A tryptophan on a helix near the start of profilin is the landmark of this binding site. It has another helix's tyrosine, a lysine and a few small polar residues for neighbors, so a binder here has to satisfy greasy, aromatic and charged surfaces at once. The target is profilin from Coemansia, a member of a family best known for binding actin. The binder is a nanobody, which reaches the site mostly through its three CDR loops. Everything below, structures and changes in binding alike, is estimated by computer modeling and has not been tested at the bench.

Target, profilin: MSEDKSWQTYVDNNLVGSTYISEAAIYGIKGGLWAKSEHYDHEDDLFEAIKKGFSDSEFILATGLRVRGEKYMTLNADDQEMKFKCGGKGIICAKTVQAIIITFHTDEVQPGNANNALGVIADYLRSVGF

Starting nanobody: QVQLVESGGGLVQAGGSLRLSCGASGTDVNFDSTGWYRQASGKQRELVASINVLGATKYADSVKGRFTISRDNAKNTVYLQMNSLKPEDTAVYYCKAARLLEGGSEAYWGQGTQVTVSS

Residues are numbered sequentially along each chain, so nanobody numbers may differ from standard antibody schemes. The landmark is target Trp7. In the starting model, binder Leu100 in CDR3 packs on Trp7, Tyr10 and Phe130 of the target, while binder Leu54 in CDR2 lies against target Tyr10, Asn14, Val120, Ile121 and Tyr124. Binder Glu102 forms a salt bridge with target Lys30. Each trial below changes the best design so far, which at first is this starting nanobody.

Trial 1: what happens with threonine in place of Val53 in CDR2 and arginine in place of Leu101 in CDR3?

Prediction: the double mutation scores below the best design so far, which stays as it was. Thr53 still packs on target Tyr124, as Val53 did, and residue 101 keeps its backbone hydrogen bond to target Trp7. Binder Asp32 trades a hydrogen bond with Ser6 for one with Tyr124. These contacts don't clearly explain the drop; a possible reason is that arginine puts a charge where leucine was greasy.

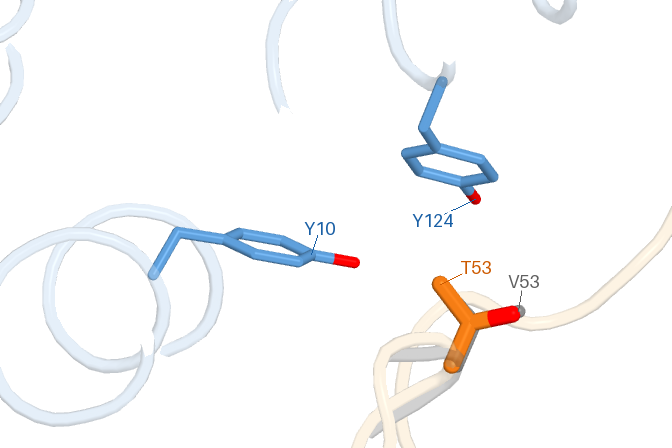
Threonine in place of binder Val53, near target Tyr10 and Tyr124; the old side chain is gray, the new one orange and the target's residues blue. Each close-up shows one of several predicted models, with close polar atoms joined by dashes; the discussion ignores those that don't recur across predictions.

Trial 2: can the binder take tyrosine in place of Asp32 in CDR1, tyrosine in place of Lys58 in CDR2 and lysine in place of Gly103 in CDR3?

Prediction: this is expected to be a far weaker binder, and the best design so far is kept. Asp32 had hydrogen bonds to target Ser6 and Tyr10, Lys58 had one to Thr9, and Gly103 sat close to Trp7 and Trp34 with little contact. The model finds no reliable placement for the variant, so its new contacts can't be read. All three new side chains are bulkier than the old ones, and crowding is a plausible cause.

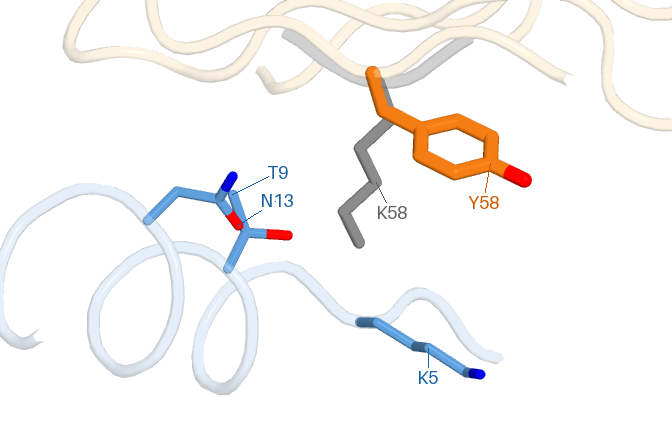
Tyrosine in place of binder Lys58, laid onto the earlier design's pose, near target Lys5, Thr9 and Asn13.

Trial 3: how does CDR3 respond to leucine in place of Gly103 and histidine in place of Ser105?

Prediction: binding is predicted to weaken greatly, so neither mutation is carried forward. Before the change, Gly103 lay beside target Trp7 and Trp34, and Ser105 packed on target Asp4. Afterward the modeled complex is too uncertain to assign contacts. Both replacements are larger, so lack of room is a reasonable inference, though the pair can't show which residue matters more.

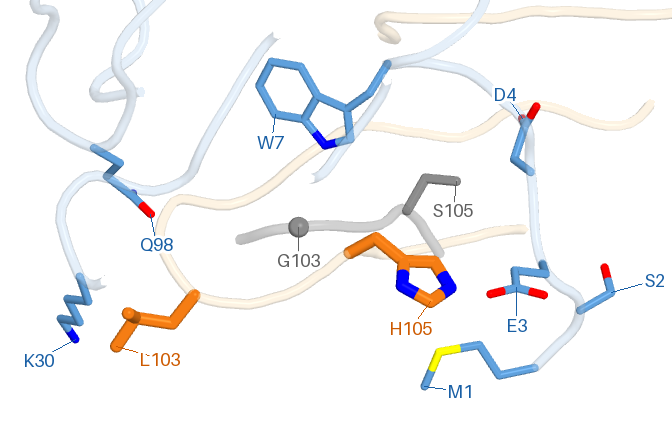
Leucine in place of binder Gly103 and histidine in place of Ser105, laid onto the earlier design's pose, near target residues including Asp4, Trp7 and Lys30.

Trial 4: what do leucine in place of Lys58 in CDR2 and glutamate in place of Ala107 in CDR3 do together?

Prediction: predicted binding is about unchanged, and the best design so far stays in place. Lys58 gives up its hydrogen bond to target Thr9, and Leu58 only grazes Thr9 and Asn13. Glu107 comes near target Glu3, a pairing of like charges, and Leu54 no longer packs on Asn14. Since a greasy side chain can't replace the lost hydrogen bond, that bond may have been worth little, unless the second mutation masks its cost.

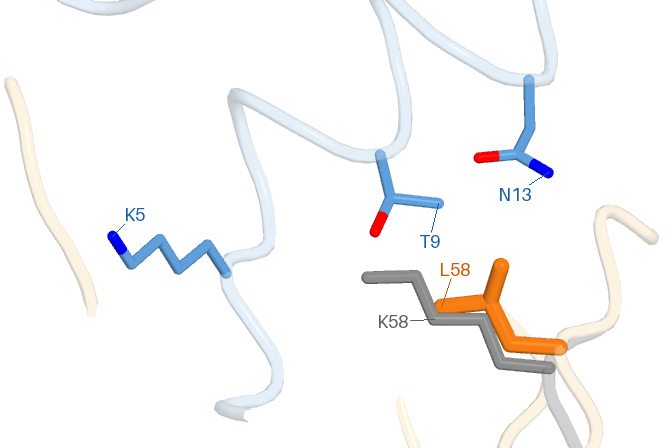
Leucine in place of binder Lys58, near target Lys5, Thr9 and Asn13.

Trial 5: does the interface accept leucine in place of Ser33 in CDR1, isoleucine in place of Leu54 in CDR2 and leucine in place of Gly104 in CDR3?

Prediction: the triple mutant is expected to be a weaker binder, and the earlier design remains the best. Leu54 packed on five target residues; Ile54 keeps only Val120. Leu33 has no lasting contact with the target, whereas residue 104 holds its backbone hydrogen bond to Trp7. Ser105 gains a hydrogen bond to the backbone of Ser6, while Asp32 loses its own bond to Ser6. The shrunken greasy contact at position 54 is a likely contributor, but the trial doesn't isolate it.

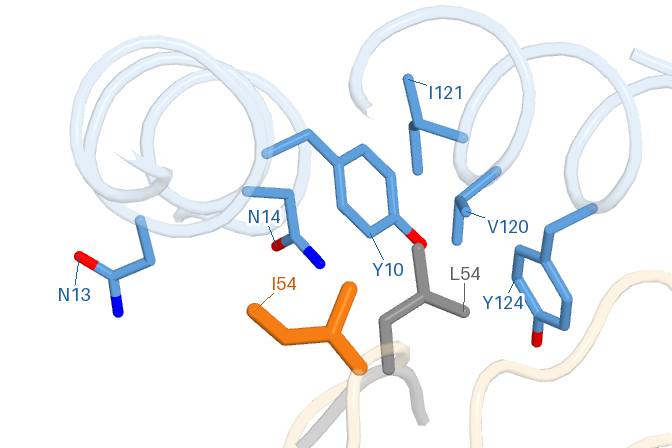
Isoleucine in place of binder Leu54, near target Tyr10, Asn14, Val120, Ile121 and Tyr124.

Trial 6: what follows from isoleucine in place of Thr57 in CDR2 and phenylalanine in place of Leu101 in CDR3?

Prediction: the variant scores level with the best design so far, which is retained. Thr57 had only a glancing contact with target Asn13, and Ile57 has none that lasts. Phe101 preserves the backbone hydrogen bond to Trp7. Binder Lys96 gains a salt bridge with target Asp4, while Leu54 loses its packing on Asn14. Phenylalanine is greasy like leucine, which may be why position 101 tolerates it.

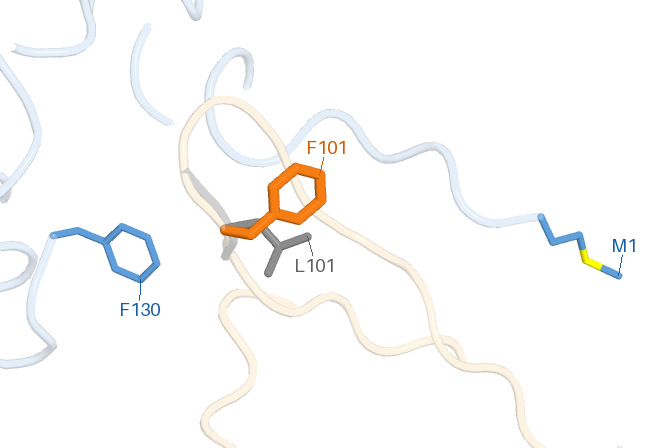
Phenylalanine in place of binder Leu101, near target Met1 and Phe130.

Trial 7: how does the binder fare with aspartate in place of Lys58 in CDR2 and isoleucine in place of Leu100 in CDR3?

Prediction: the pair is predicted to strengthen binding, and it becomes the best design so far. Asp58 makes no steady contact, so the old hydrogen bond to target Thr9 is gone. Ile100 still packs on Trp7 and Phe130 but no longer on Tyr10. Elsewhere, Val53 now packs on Tyr10, Lys96 forms a salt bridge with Asp4, and Asp32 hydrogen-bonds to Tyr124 instead of Ser6. Isoleucine keeps a greasy side chain against the aromatic rings, but the contacts don't settle which mutation helps.

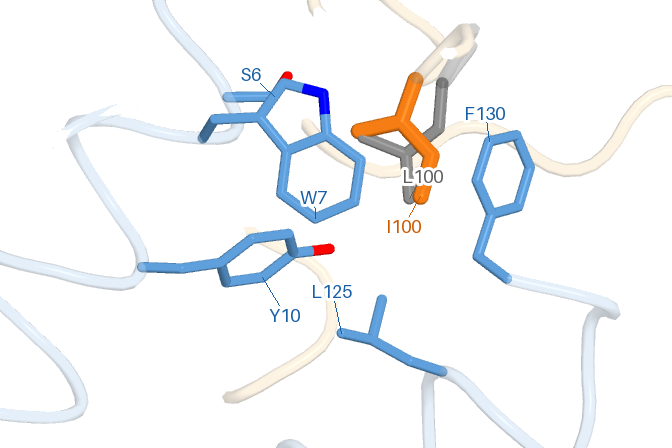
Isoleucine in place of binder Leu100, near target Trp7, Tyr10 and Phe130.

Trial 8: within CDR3, what is the effect of arginine in place of Lys96, valine in place of Ile100 and aspartate in place of Gly104?

Prediction: predicted binding is weaker, so the design from trial 7 is kept. Arg96 maintains the salt bridge with target Asp4 and also packs on it. Val100 still touches Trp7 and Phe130, and residue 104 keeps its backbone hydrogen bond to Trp7. The losses lie elsewhere: Asp32 drops its bond to Tyr124, and Ser105 its bond to the backbone of Asp4. Valine is smaller than isoleucine and may fill the greasy site less well, but three mutations came together.

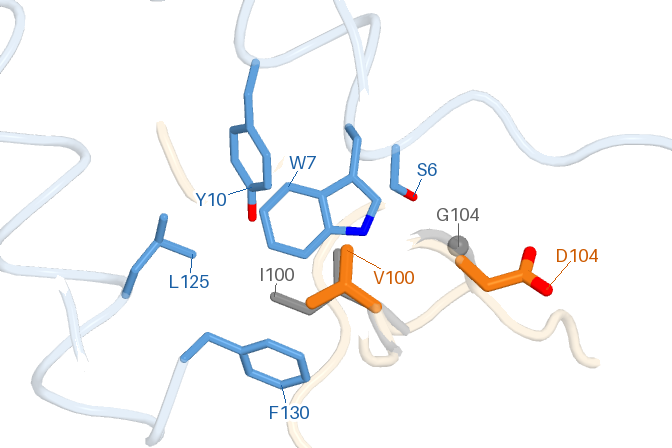
Valine in place of binder Ile100 and aspartate in place of Gly104, near target Trp7, Tyr10 and Phe130.

Trial 9: is there space for arginine in place of Ser50 in CDR2 and isoleucine in place of Gly103 in CDR3?

Prediction: the variant scores far below the best design so far, which is unchanged. Ser50 had no steady contact with the target, and Gly103 was only lightly placed by Trp7 and Trp34. The modeling gives no dependable pose for the mutant. Both additions are much bulkier than what they replace, so crowding is again a fair guess, with the blame unassigned.

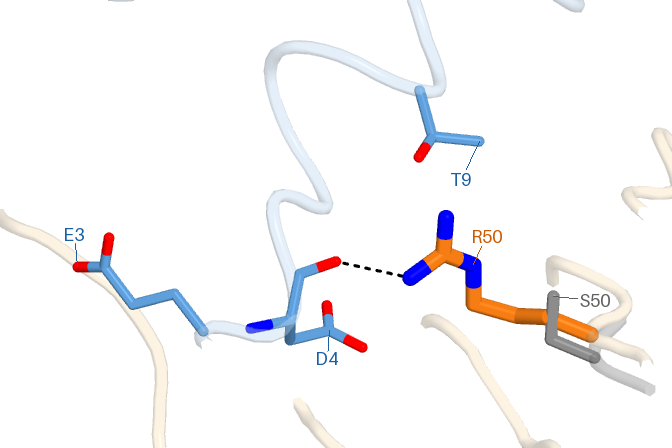
Arginine in place of binder Ser50, near target Glu3, Asp4 and Thr9.

Trial 10: what changes with serine in place of Val53 and glycine in place of Ala56, both in CDR2?

Prediction: this pair is expected to be a stronger binder and becomes the best design so far. Val53 packed on target Tyr10 and Tyr124; Ser53 hydrogen-bonds to both and still packs on Tyr124. Gly56 has only slight contact with Asn13 and Asn14, where Ala56 packed on Asn13. New hydrogen bonds also run from Ser33 to Ser6, from Asn52 to Thr9, and from the backbone of Asp32 to Tyr10. A small polar side chain seems to suit the two tyrosines, though threonine formed no such bonds in trial 1.

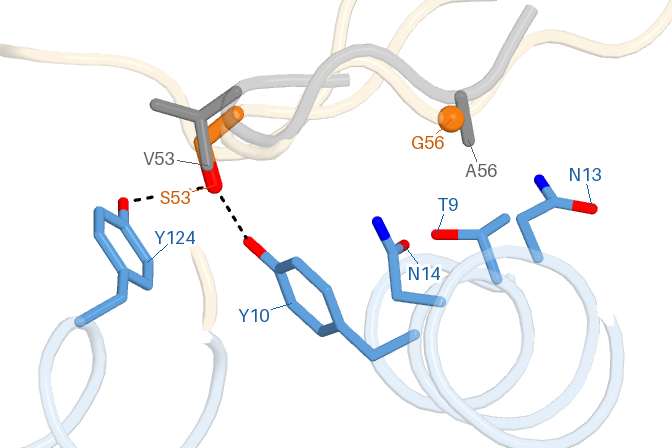
Serine in place of binder Val53 and glycine in place of Ala56, near target Tyr10, Asn13, Asn14 and Tyr124.

Trial 11: can tryptophan stand in place of both Ser53 in CDR2 and Gly103 in CDR3?

Prediction: binding is predicted to be far weaker, and the design from trial 10 carries on. Ser53 was hydrogen-bonded to target Tyr10 and Tyr124, and Gly103 sat near Trp7 and Trp34. No trustworthy arrangement emerges for the variant. Tryptophan is the largest side chain, and one or both sites probably can't house it.

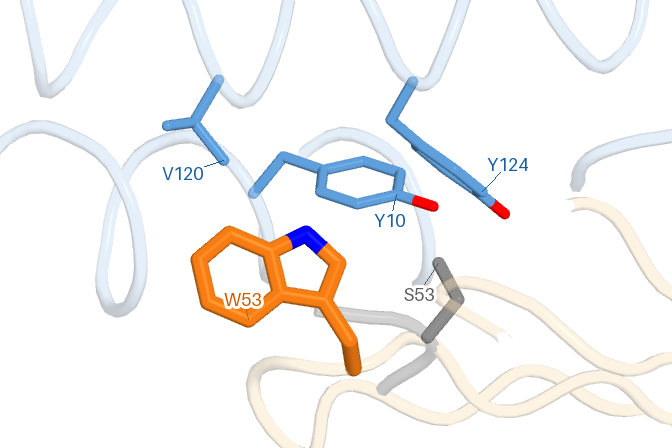
Tryptophan in place of binder Ser53, near target Tyr10, Val120 and Tyr124.

Trial 12: what if asparagine takes the place of Asp32 in CDR1 and also of Gly103 in CDR3?

Prediction: the double mutant is expected to bind far more weakly, leaving the best design so far as it was. Asp32 held Tyr124 through its side chain and Tyr10 through its backbone; the variant has no clear pose from which to read replacements. Asparagine is almost the same size as aspartate but much larger than glycine, so position 103 is the likelier source of trouble.

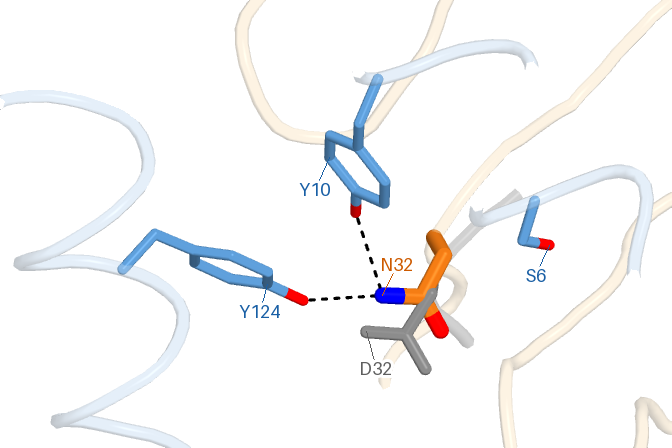
Asparagine in place of binder Asp32, near target Ser6, Tyr10 and Tyr124.

Trial 13: do proline in place of Asn30 in CDR1 and serine in place of Gly56 in CDR2 make a difference?

Prediction: hardly any; predicted binding is about the same, and the best design so far is kept. Residue 30 has no steady target contact before or after. Ser56 gains a hydrogen bond to target Asn13, but Asp32 loses its backbone bond to Tyr10, and Asn52 loses both its bond to Thr9 and its packing on Tyr10. The gain and the losses may roughly offset each other.

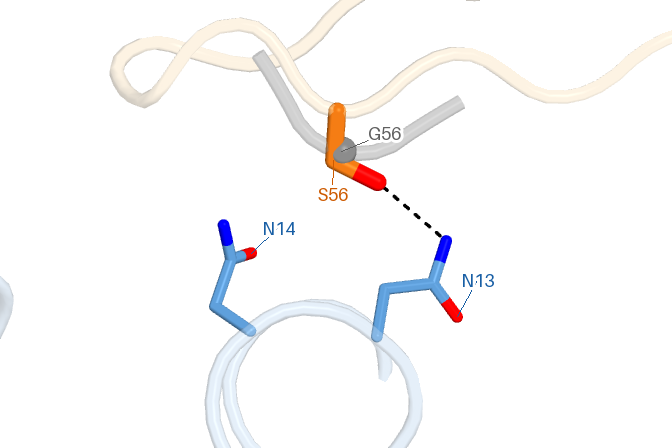
Serine in place of binder Gly56, near target Asn13 and Asn14.

Trial 14: how do asparagine in place of Asp32, tyrosine in place of Ser33 and glutamate in place of Ala98 work as a set?

Prediction: the set scores above the best design so far and replaces it. Asn32 hydrogen-bonds to target Tyr10 and Tyr124. Tyr33 packs on Lys5, Ser6 and Thr9, where Ser33 had a single hydrogen bond to Ser6. Ala98 merely packed on Asp4; Glu98 packs on Asp4 and Lys5 and hydrogen-bonds to Ser6 and to the backbone of Lys5 and Ser6, despite the like charge of Asp4 nearby. The larger side chains at 33 and 98 plausibly help by reaching more of the target, but their shares can't be separated.

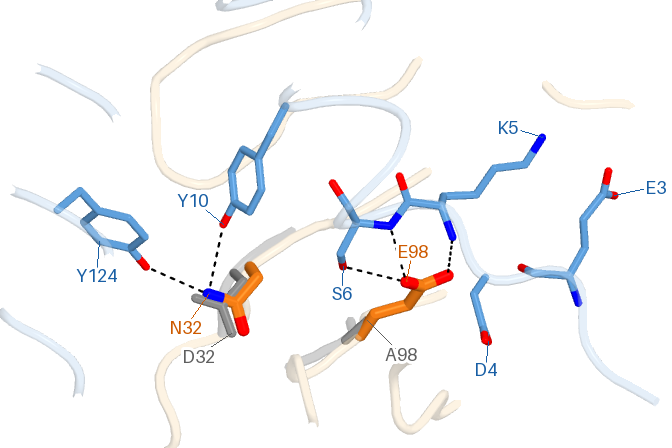
Asparagine in place of binder Asp32 and glutamate in place of Ala98, near target Asp4, Lys5, Ser6, Tyr10 and Tyr124.

Trial 15: what is the result of asparagine in place of Asp58 in CDR2 and of Leu101 in CDR3?

Prediction: the variant is predicted to be a far weaker binder, so the design from trial 14 stays the best. Asp58 had a hydrogen bond to target Asn13, and Asn58 has no steady contact. Residue 101 retains its backbone bond to Trp7, yet the nanobody settles in a different pose. Swapping greasy leucine for polar asparagine may contribute, as may the loss of charge at position 58.

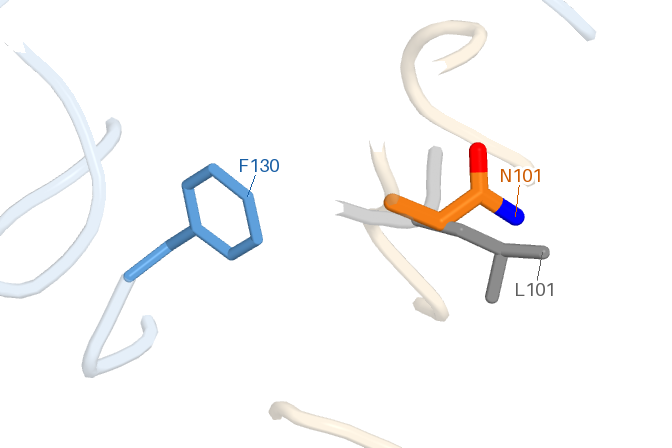
Asparagine in place of binder Leu101, near target Phe130.

Trial 16: how does the complex respond to arginine in place of Asn32, serine in place of Gly103 and asparagine in place of Gly104?

Prediction: it scores far below the best design so far, which is retained. Asn32 gives up hydrogen bonds to target Tyr10 and Tyr124, and Arg32 makes only faint contact with Ser6, Tyr10 and Phe130. Asn104 lacks the backbone bond to Trp7 that Gly104 made. The pose shifts, and Glu98 and Lys96 lose some of their contacts too. Arginine's size and charge may fit poorly beside the tyrosines, but the glycine replacements could matter as much.

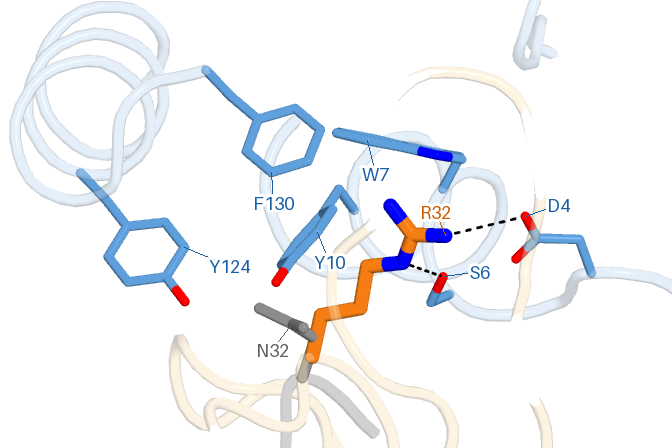
Arginine in place of binder Asn32, near target Ser6, Tyr10, Tyr124 and Phe130.

Trial 17: what do leucine in place of Tyr33 in CDR1 and histidine in place of Glu98 in CDR3 do?

Prediction: binding is predicted to weaken severely, and the best design so far doesn't change. Tyr33 packed on target Lys5, Ser6 and Thr9, while Glu98 supplied packing and several hydrogen bonds around Asp4, Lys5 and Ser6. The mutant has no well-defined pose. Histidine lacks glutamate's firm negative charge, which may matter beside Lys5, though the change at 33 is equally open to blame.

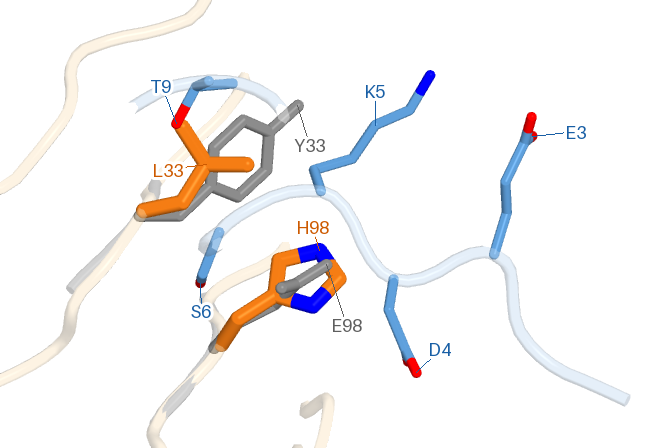
Leucine in place of binder Tyr33 and histidine in place of Glu98, laid onto the earlier design's pose, near target Asp4, Lys5, Ser6 and Thr9.

Trial 18: does the binder accommodate phenylalanine in place of Ser53, asparagine in place of Leu54 and aspartate in place of Glu98?

Prediction: this triple mutant is expected to be a far weaker binder, and the design from trial 14 is kept. Ser53 hydrogen-bonded to target Tyr10 and Tyr124, and Leu54 packed on Tyr10, Asn14, Ile121 and Tyr124. The model can't place the variant with confidence. Asparagine is a poor stand-in for leucine's greasy contact, and this is one likely factor among three.

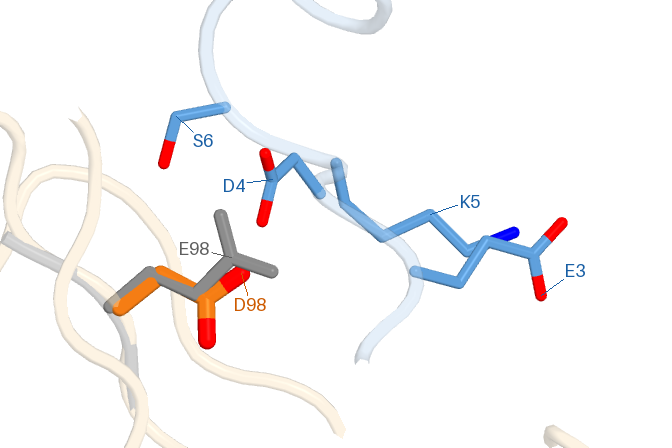
Aspartate in place of binder Glu98, laid onto the earlier design's pose, near target Asp4, Lys5 and Ser6.

The overall best is the design from trial 14, which combines the mutations of trials 7, 10 and 14. It is predicted to bind far more strongly than the starting nanobody, with a confidently modeled interface.

Best design: QVQLVESGGGLVQAGGSLRLSCGASGTDVNFNYTGWYRQASGKQRELVASINSLGGTDYADSVKGRFTISRDNAKNTVYLQMNSLKPEDTAVYYCKAERILEGGSEAYWGQGTQVTVSS

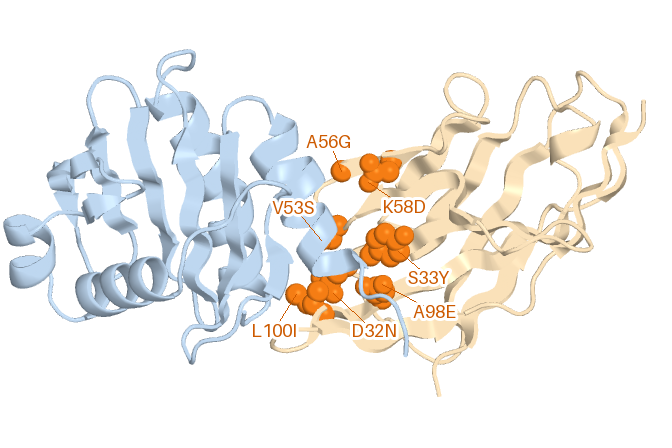
The whole final complex, with the target pale blue, the binder pale orange and the side chains that differ from the start shown as orange spheres.

What does this target want from a binder? Around Trp7 and Phe130, the predictions favor a greasy side chain at binder position 100, with isoleucine in the best design. Leucine at 54 belongs against Tyr10, Ile121 and Tyr124; both designs that replaced it scored lower, always alongside other mutations. Position 101 seems to prefer a greasy residue: phenylalanine was tolerated, while the arginine and asparagine variants did worse.

Beside Tyr10 and Tyr124, small polar residues look best, with serine at 53 and asparagine at 32. Around Lys5 and Ser6, tyrosine at 33 and glutamate at 98 go together in the best design, and the variants with histidine or aspartate at 98 fared far worse. Aspartate at 58 is favored too, less certainly, since its partner mutations changed as well. Glu102, with its salt bridge to Lys30, was never varied, and keeping it is simply the cautious choice.

The clearest warning concerns Gly103, close to Trp7 and Trp34. Six different replacements, from serine to tryptophan, all came with far weaker predicted binding. None was tested alone, but the pattern favors leaving that glycine bare. Gly104 also looks best untouched, as all three of its replacements appeared in designs that scored lower. Large aromatic residues at 53 are best avoided as well.